The target is a DUF2384 domain-containing protein from Marinobacter.

Target sequence: MNHAPGETTIEQHRAGLKAAIRILQAWGIEGPDQARILNIDQALVDAPETIDTTAQSQLTKISYLLNIHASLKELFQNPENHSGFMMSINQNPPYYGQRPLDFVLTGKLEAIKEVFESLELLKYGQ

Starting antibody Fv, numbered sequentially along each chain: VH: EVKLVESGGGLVKPGGSLKLSCTASGIDVEEYLMSWVRQIPEKRLEWVASIRLADRTYYPDSVKGRFTISRDNVRNILYLQMSSLRSEDTALYYCARLSVEDYWGQGTLVTVSS VL: DIVMTQAAFSNPVTLGTSASISCRSTKSLLNIFGNNDLYWYLQKPGQSPQLLIYQGSNRASGVPDRFSSSGSGTDFTLRISRVEAEDVGVYYCAQLLTEVITFGGGTKLEIK

The two are predicted to dock like this:
Amino acid sequence: MNHAPGETTIEQHRAGLKAAIRILQAWGIEGPDQARILNIDQALVDAPETIDTTAQSQLTKISYLLNIHASLKELFQNPENHSGFMMSINQNPPYYGQRPLDFVLTGKLEAIKEVFESLELLKYGQ
Amino acid sequence: EVKLVESGGGLVKPGGSLKLSCTASGIDVEEYLMSWVRQIPEKRLEWVASIRLADRTYYPDSVKGRFTISRDNVRNILYLQMSSLRSEDTALYYCARLSVEDYWGQGTLVTVSS
Amino acid sequence: DIVMTQAAFSNPVTLGTSASISCRSTKSLLNIFGNNDLYWYLQKPGQSPQLLIYQGSNRASGVPDRFSSSGSGTDFTLRISRVEAEDVGVYYCAQLLTEVITFGGGTKLEIK
Repeated sequence: MNHAPGETTIEQHRAGLKAAIRILQAWGIEGPDQARILNIDQALVDAPETIDTTAQSQLTKISYLLNIHASLKELFQNPENHSGFMMSINQNPPYYGQRPLDFVLTGKLEAIKEVFESLELLKYGQ
Repeated sequence: EVKLVESGGGLVKPGGSLKLSCTASGIDVEEYLMSWVRQIPEKRLEWVASIRLADRTYYPDSVKGRFTISRDNVRNILYLQMSSLRSEDTALYYCARLSVEDYWGQGTLVTVSS
Repeated sequence: DIVMTQAAFSNPVTLGTSASISCRSTKSLLNIFGNNDLYWYLQKPGQSPQLLIYQGSNRASGVPDRFSSSGSGTDFTLRISRVEAEDVGVYYCAQLLTEVITFGGGTKLEIK
């Protein structure tokens, strides 16, 4: 089903939001931080199916979170290493002693993008 | 060139409070793990606080609840708020980035004495 | 907390010969990425500490190749070949594996 190029339906937005919340929960990020990171009210964290607007900035952040999750699944066979990667102190660039999770916890798109880009470098061998 | 300059040390009575500052240049304190490390004269180094992205903070049990690390990302200053000070907190306090690349200030002396 | 243990003094060495400094941790420092998060610092008299070795065996920028570190898991050794007078100071190992950072007690390099 297609709308104008680059547009997302409310149903796609709701599905992406639900998936992003589950991903954040799997990484150990709790509800108030989920709301802040996703830039939504806590009520929407608790009931994501009730969102009735679409915002491109939210969709971009959701897309990076989903892509980080997909990259982790591609890189690590053991699911425990998906959250393990995010929660572990990482001395390699760009982390330099911080957890990849810490970057996501900023809620800043640029920091989340850095996590995704670092995983893409690992996937393709440098 | 990265430069870290500590200030705010001095003499304080037991039970008192003191706030240390670390002015940074050549590095944005917002972007990196930043730490405070103290050294009792002629004794070992002891890490006492770190702040990571998203203002996540960590402390050893020896200072937890008494020390608070924070930063002003606009002015590029790292802080250590110390309260309920004890004589064993007497030390030279370093501001540092501890990583695969390190930077240390010169230290600021805190003396806790009657 | 992970405890880092060092002897307070090295065996005395003659200038131009080798010195070795041991460090032991109460838990393995091998992280999930395959690196040992063991770090060595030198504090020369009157100076702030400076990094010598990061992640077990990598020399920090500007550190001469006469400094090397070996070991894995819980046992690590810093070796200084061709010891020079400027190497005098206290050598600290540290672990940066966890949110809680711990330093060894320091080993003072003794030269005859």

Every structure and binding outcome here is computed, and none has been measured.

## Mutant 1

Heavy Ser99 lightly brushes the target's Gln91, Tyr96 and Gly97, while light Leu97 just reaches target Ile89. What follows from changing heavy Ser99 to Tyr and light Leu97 to Gly?

Prediction: The mutant comes out behind the starting design. Heavy Tyr99 rests against target Tyr96 and Gly97, and heavy Arg52 gains a salt bridge to target Asp102. These added contacts do not explain the decline, and neither edit can be singled out.

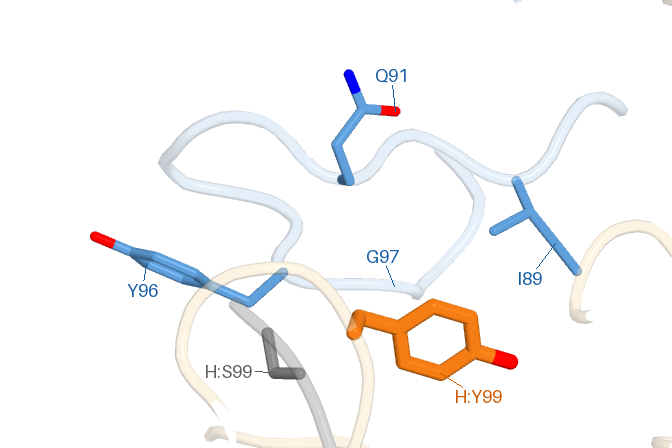
Heavy Ser99 to Tyr is shown with the old side chain gray, the new one orange, and target Ile89, Gln91, Tyr96 and Gly97 blue. Dashes in these pictures mark polar contacts in a single prediction; the text follows the consensus of the predictions, so the two can differ.

## Mutant 2

Light Val100, in CDR-L3, makes no lasting contact with the target. Does changing light Val100 to Pro matter?

Prediction: Computed binding stays about level, so the starting design is retained. Proline makes no lasting contact either. Several polar contacts shift on the heavy chain, apparently with little net effect.

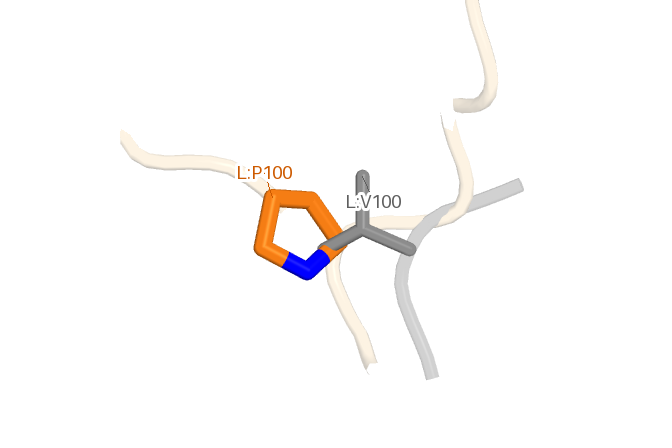
Light Val100 to Pro is shown, with no target residue near enough to draw.

## Mutant 3

Light Asp37, in CDR-L1, only grazes target Gln91. How does the design respond to light Asp37 to Thr?

Prediction: It scores far below the starting design, and no reliable binding pose emerges. So faint a contact does not account for the loss. Aspartate may instead help to hold the loop in shape.

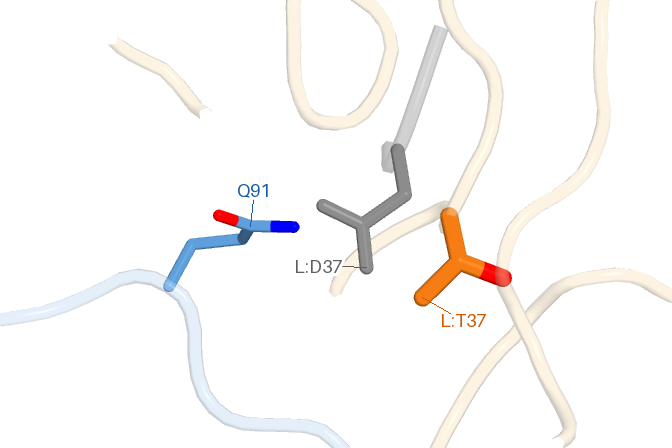
Light Asp37 to Thr appears beside target Gln91.

## Mutant 4

Light Phe33, in CDR-L1, lies against the target's Phe85 and Asn90. What is the effect of light Phe33 to Lys?

Prediction: Computed binding goes down sharply from the start, and the antibody cannot be placed with confidence. The likely reason is that a charged, flexible side chain is a poor partner for the nonpolar ring of target Phe85.

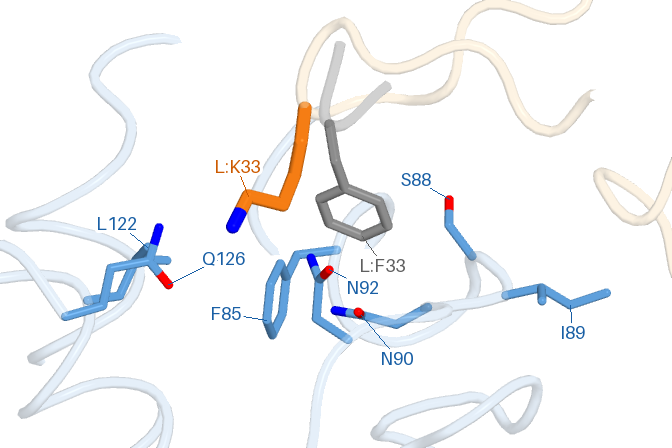
Light Phe33 to Lys is shown with target residues including Phe85, Ser88, Ile89 and Asn90.

## Mutant 5

Light Leu96, in CDR-L3, makes a backbone hydrogen bond to target Gln91. What happens on shortening light Leu96 to Ala?

Prediction: The edit is expected to hurt the starting design badly, and it leaves the pose uncertain. Alanine has the same backbone groups, so leucine's bulk may be what positions them or supports the neighboring loops.

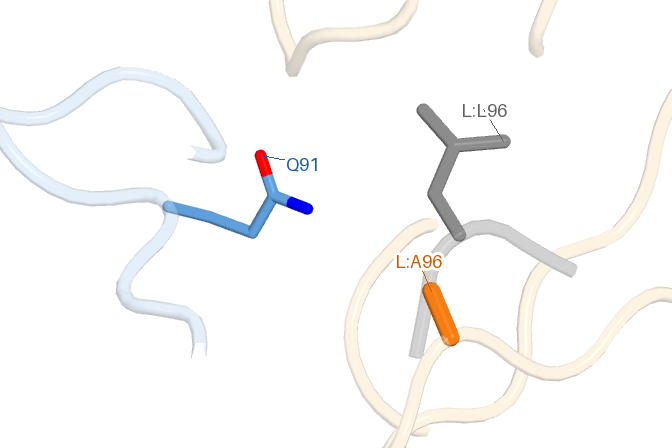
Light Leu96 to Ala appears next to target Gln91.

## Mutant 6

Heavy Glu31, in CDR-H1, hydrogen-bonds through its backbone to target Gln98. What comes of removing its charge with heavy Glu31 to Asn?

Prediction: The mutant roughly ties with the starting design in silico and is not kept. The backbone bond persists, which suggests that the acidic side chain is dispensable.

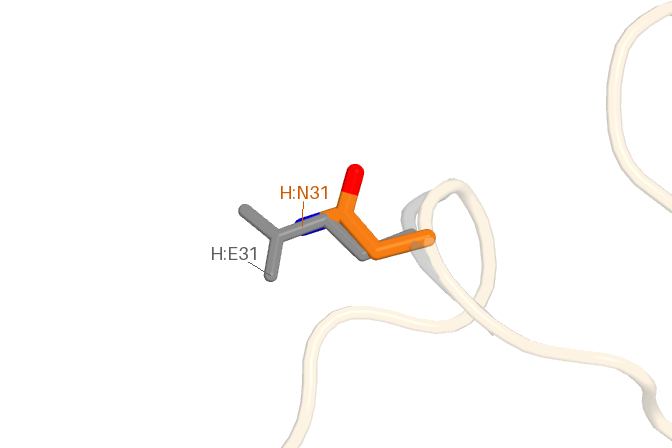
Heavy Glu31 to Asn is shown, with no target residue within drawing range.

## Mutant 7

In CDR-H3, heavy Ser99 skims the target's Gln91, Tyr96 and Gly97, and heavy Val100 leans on that same tyrosine. How do heavy Ser99 to Gly and heavy Val100 to Ala fare together?

Prediction: The pair underperforms the starting design in silico. Heavy Gly99 keeps only a faint contact with target Gln91, and heavy Ala100 has no persistent partner. Lost packing around target Tyr96 and a looser loop are both plausible causes.

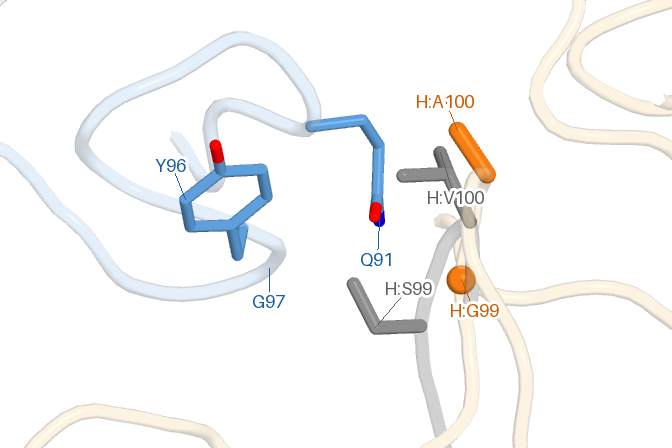
Heavy Ser99 to Gly and heavy Val100 to Ala are shown with target Gln91, Tyr96 and Gly97.

## Mutant 8

Heavy Glu31 still has its backbone bond to target Gln98. What if its charge is reversed by heavy Glu31 to Lys?

Prediction: This mutant comes out ahead of the start and becomes the best design so far. The backbone bond is unchanged, so the contacts offer no explanation. Since neutral asparagine makes little difference, the positive charge may help through longer-range electrostatics.

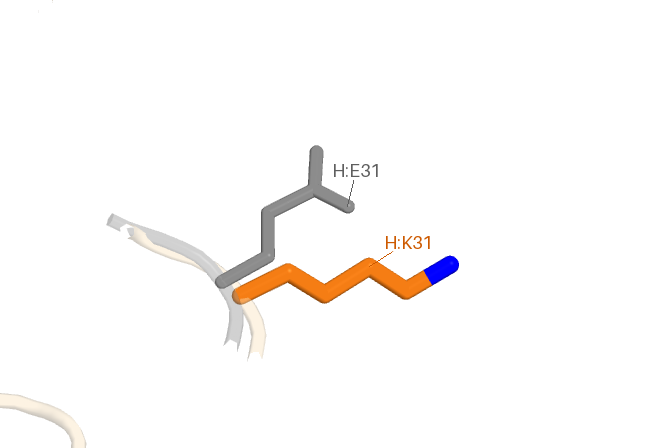
Heavy Glu31 to Lys is shown, with no target residue close enough to include.

## Mutant 9

Heavy Lys31 and heavy Leu53 both make backbone hydrogen bonds to target Gln98, and the leucine, in CDR-H2, nestles among target Gln98, Asp102, Phe103 and Thr106. What do heavy Lys31 to Leu and heavy Leu53 to Pro do?

Prediction: Computed binding falls far below that of the best design so far, with no dependable pose. Proline lacks an amide hydrogen and constrains the backbone, so it could disrupt the bond to target Gln98, although the other edit may contribute.

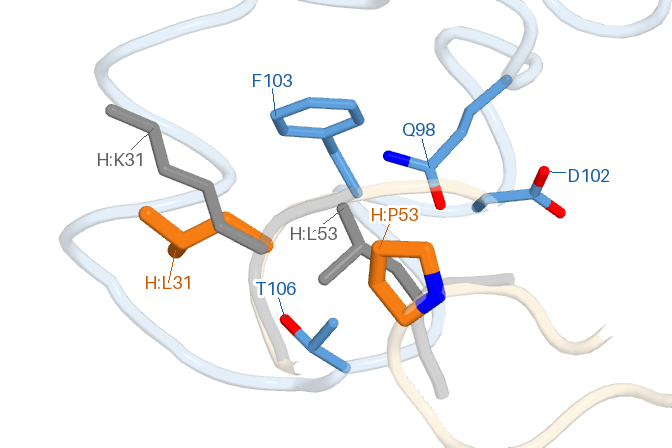
Heavy Leu53 to Pro and heavy Lys31 to Leu are laid onto the earlier design's pose, near target Gln98, Asp102, Phe103 and Thr106.

## Mutant 10

Heavy Leu53 sits against the target's Gln98, Asp102, Phe103 and Thr106, whereas heavy Tyr58 scarcely meets target Arg99. What is the result of heavy Leu53 to Asn with heavy Tyr58 to Asn?

Prediction: The mutant scores far below the best design so far, and its placement is unresolved. Polar asparagine probably cannot replace leucine's hydrophobic contact with target Phe103, but that edit is not tested alone.

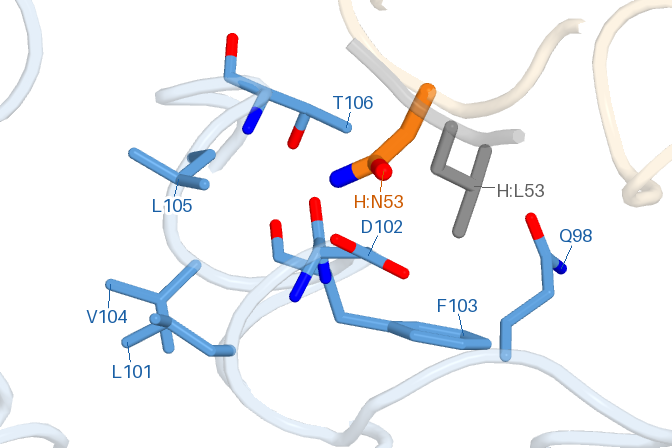
Heavy Leu53 to Asn is overlaid on the earlier design's pose, with target residues including Gln98, Asp102, Phe103 and Thr106.

## Mutant 11

Heavy Leu33 contacts target Gly97 and Gln98, beside the patch that heavy Leu53 covers. How does the design fare with heavy Leu33 to Glu and heavy Leu53 to Phe?

Prediction: It comes out far behind the best design so far and yields no convincing complex. Glutamate may bury an unpaired charge, phenylalanine may be too bulky for the patch, or both may apply.

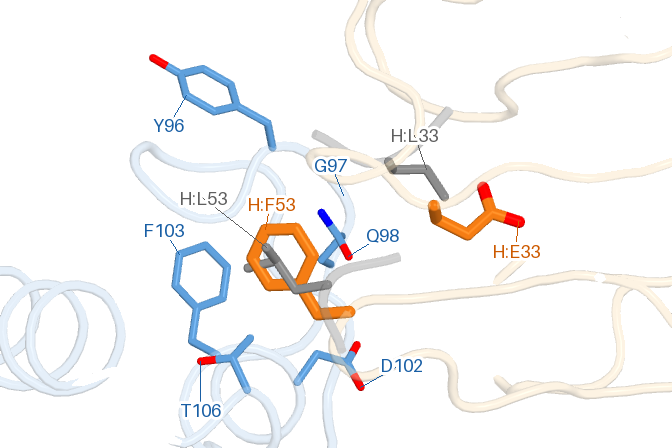
Heavy Leu53 to Phe and heavy Leu33 to Glu appear with target Tyr96, Gly97, Gln98, Asp102, Phe103 and Thr106.

## Mutant 12

Heavy Arg56, in CDR-H2, forms a salt bridge with target Asp102 and touches target Leu105, while lying near the like charge of target Arg99. Where does heavy Arg56 to Glu leave the design?

Prediction: Computed binding is about equal to that of the best design so far, and the edit is dropped. Glutamate only brushes target Arg99 and Leu105, while light Gln55 gains a hydrogen bond to target Asn92. With both charges nearby on the target, the reversal may simply trade one repulsion for another.

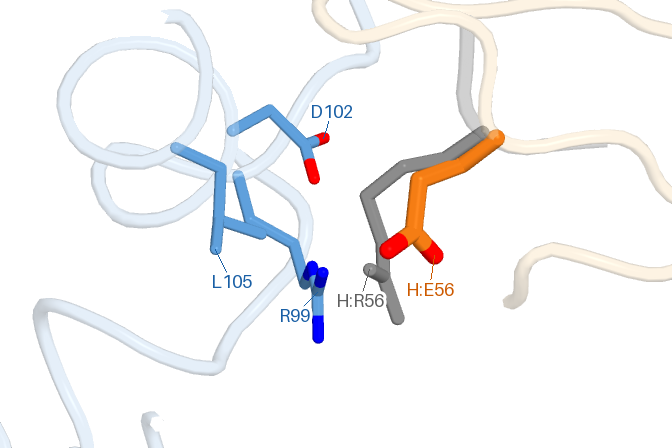
Heavy Arg56 to Glu is shown with target Arg99, Asp102 and Leu105.

## Mutant 13

Heavy Leu33 rests on target Gly97 and Gln98, and light Asn35, in CDR-L1, has no regular target partner. What follows from heavy Leu33 to Ala plus light Asn35 to Tyr?

Prediction: The mutant outperforms the best design so far in silico, and both edits carry forward. Heavy Ala33 still meets target Gln98, while light Tyr35 lies against target Gln91 and hydrogen-bonds to its backbone. That glutamine also gains hydrogen bonds from heavy Ser99 but loses contact with light Tyr39 and Gln55, and heavy Arg97 reaches target Tyr96. Better hydrogen bonding around target Gln91 may explain the gain, though either edit could drive the rearrangement.

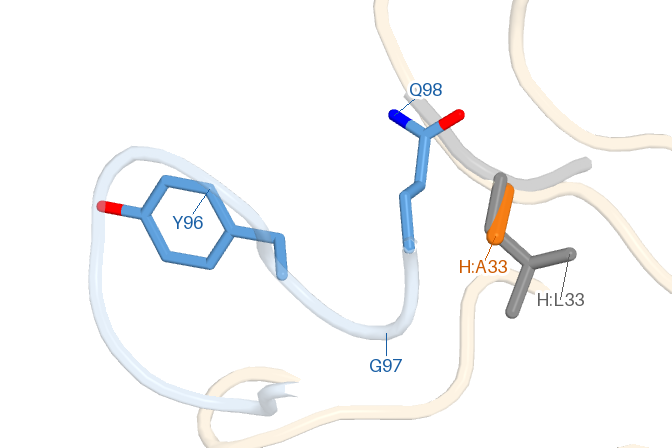
Heavy Leu33 to Ala appears beside target Tyr96, Gly97 and Gln98.

## Mutant 14

Heavy Arg56 now touches target Leu105 and remains near target Arg99, without its salt bridge. What does heavy Arg56 to Ile do?

Prediction: Computed binding goes up, making this the best design so far. Isoleucine only skims target Arg99, Asp102 and Leu105. Heavy Arg52 gains a salt bridge to target Asp102, and light Ile32 loses contact with target Phe85. A neutral side chain plausibly avoids the repulsion that either arginine or glutamate would meet here.

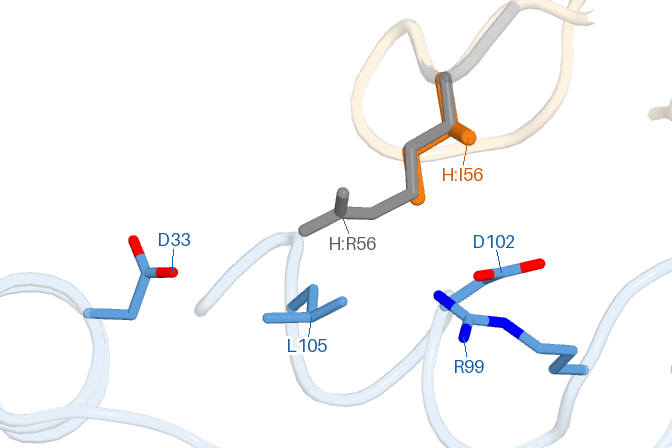
Heavy Arg56 to Ile is shown with target Asp33, Arg99, Asp102 and Leu105.

## Mutant 15

Heavy Tyr58 has no consistent target contact, and light Phe33 lies on target Phe85, Ser88 and Asn90. How do heavy Tyr58 to Asp and light Phe33 to Leu compare with the best design so far?

Prediction: Together they are expected to help, and both are kept. Light Leu33 meets target Phe76 and Phe85, light Ile32 trades target Ser88 for Phe85, and heavy Arg52 and light Glu99 reach target Ile89. Leucine, unlike lysine, preserves the nonpolar character and may fit this aromatic patch better. Heavy Asp58 has no lasting contact but could act indirectly.

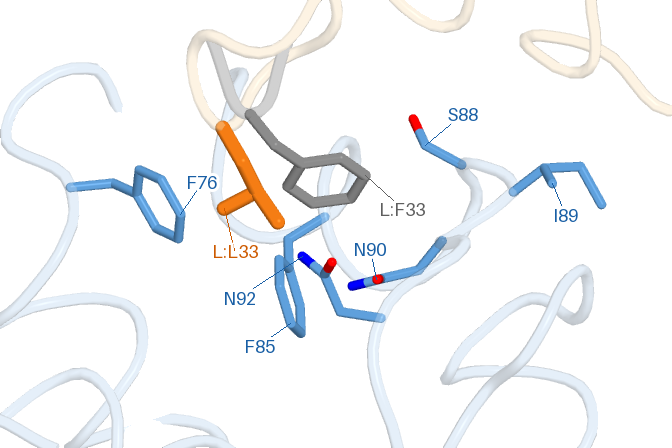
Light Phe33 to Leu appears with target residues including Phe76, Phe85, Ser88 and Asn90.

## Mutant 16

Light Ile32 fits against Asn81, Gly84 and Phe85 on a target helix, and light Asp37 grazes target Gln91. What is the effect of light Ile32 to Tyr with light Asp37 to Leu?

Prediction: The mutant scores far below the best design so far. Light Tyr32 contacts target Phe85 and Ser88, and light Leu37 settles against target Gln91, which loses its contact with heavy Val100. The ring may fit the helix poorly, but the earlier threonine result suggests that losing the aspartate could be enough.

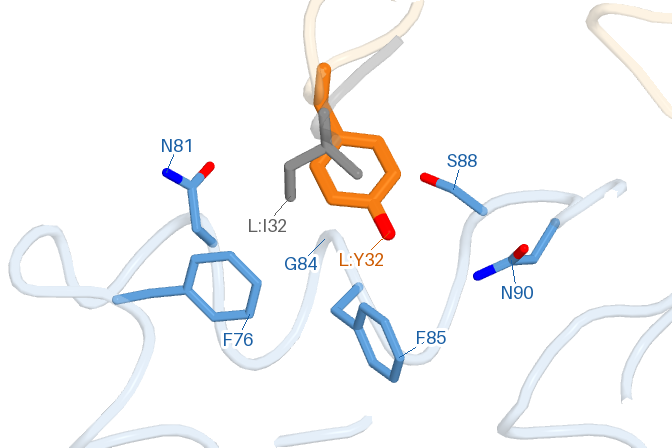
Light Ile32 to Tyr is shown with target residues including Asn81, Gly84, Phe85 and Ser88.

## The overall best design

Mutant 15 is the overall best, far ahead of the start in the prediction. It carries heavy Glu31 to Lys, Leu33 to Ala, Arg56 to Ile and Tyr58 to Asp, with light Phe33 to Leu and Asn35 to Tyr.

Final sequence: VH: EVKLVESGGGLVKPGGSLKLSCTASGIDVEKYAMSWVRQIPEKRLEWVASIRLADITDYPDSVKGRFTISRDNVRNILYLQMSSLRSEDTALYYCARLSVEDYWGQGTLVTVSS VL: DIVMTQAAFSNPVTLGTSASISCRSTKSLLNILGYNDLYWYLQKPGQSPQLLIYQGSNRASGVPDRFSSSGSGTDFTLRISRVEAEDVGVYYCAQLLTEVITFGGGTKLEIK

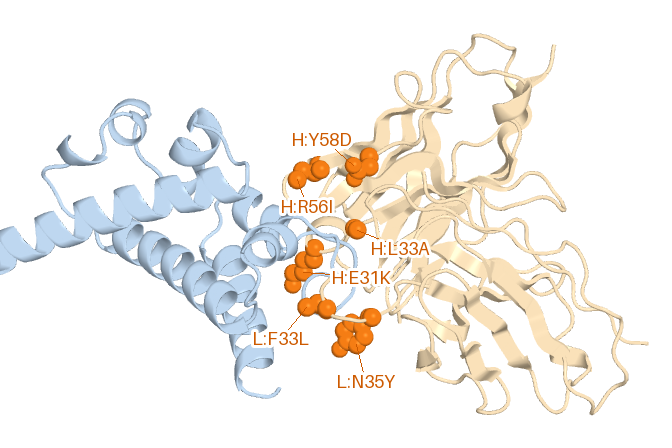
The whole final complex shows the target in pale blue and the binder in pale orange, with side chains that differ from the start as orange spheres.

The predictions favor aliphatic side chains on two target patches: light Ile32 and Leu33 around target Phe85, and heavy Leu53 and Ala54 around target Phe103, Leu105 and Thr106. Two target glutamines serve as polar anchors. Gln98 takes backbone hydrogen bonds from heavy Lys31 and Leu53, while Gln91 bonds to heavy Ser99 and light Leu96. Heavy Val100 and its neighbors cover target Tyr96, and salt bridges join heavy Glu30 to target Lys108 and heavy Arg52 to target Asp102.

Computed binding also favors lysine at heavy 31 and uncharged isoleucine at heavy 56. The other retained edits are supported only as pairs, and light Tyr35 is no longer among the final contacts.

The predictions argue against lysine at light 33, shrinking light Leu96, and replacing light Asp37, however slight its contact looks. On the evidence of paired edits alone, they also favor leaving heavy Leu53, Ser99 and Val100 as they are.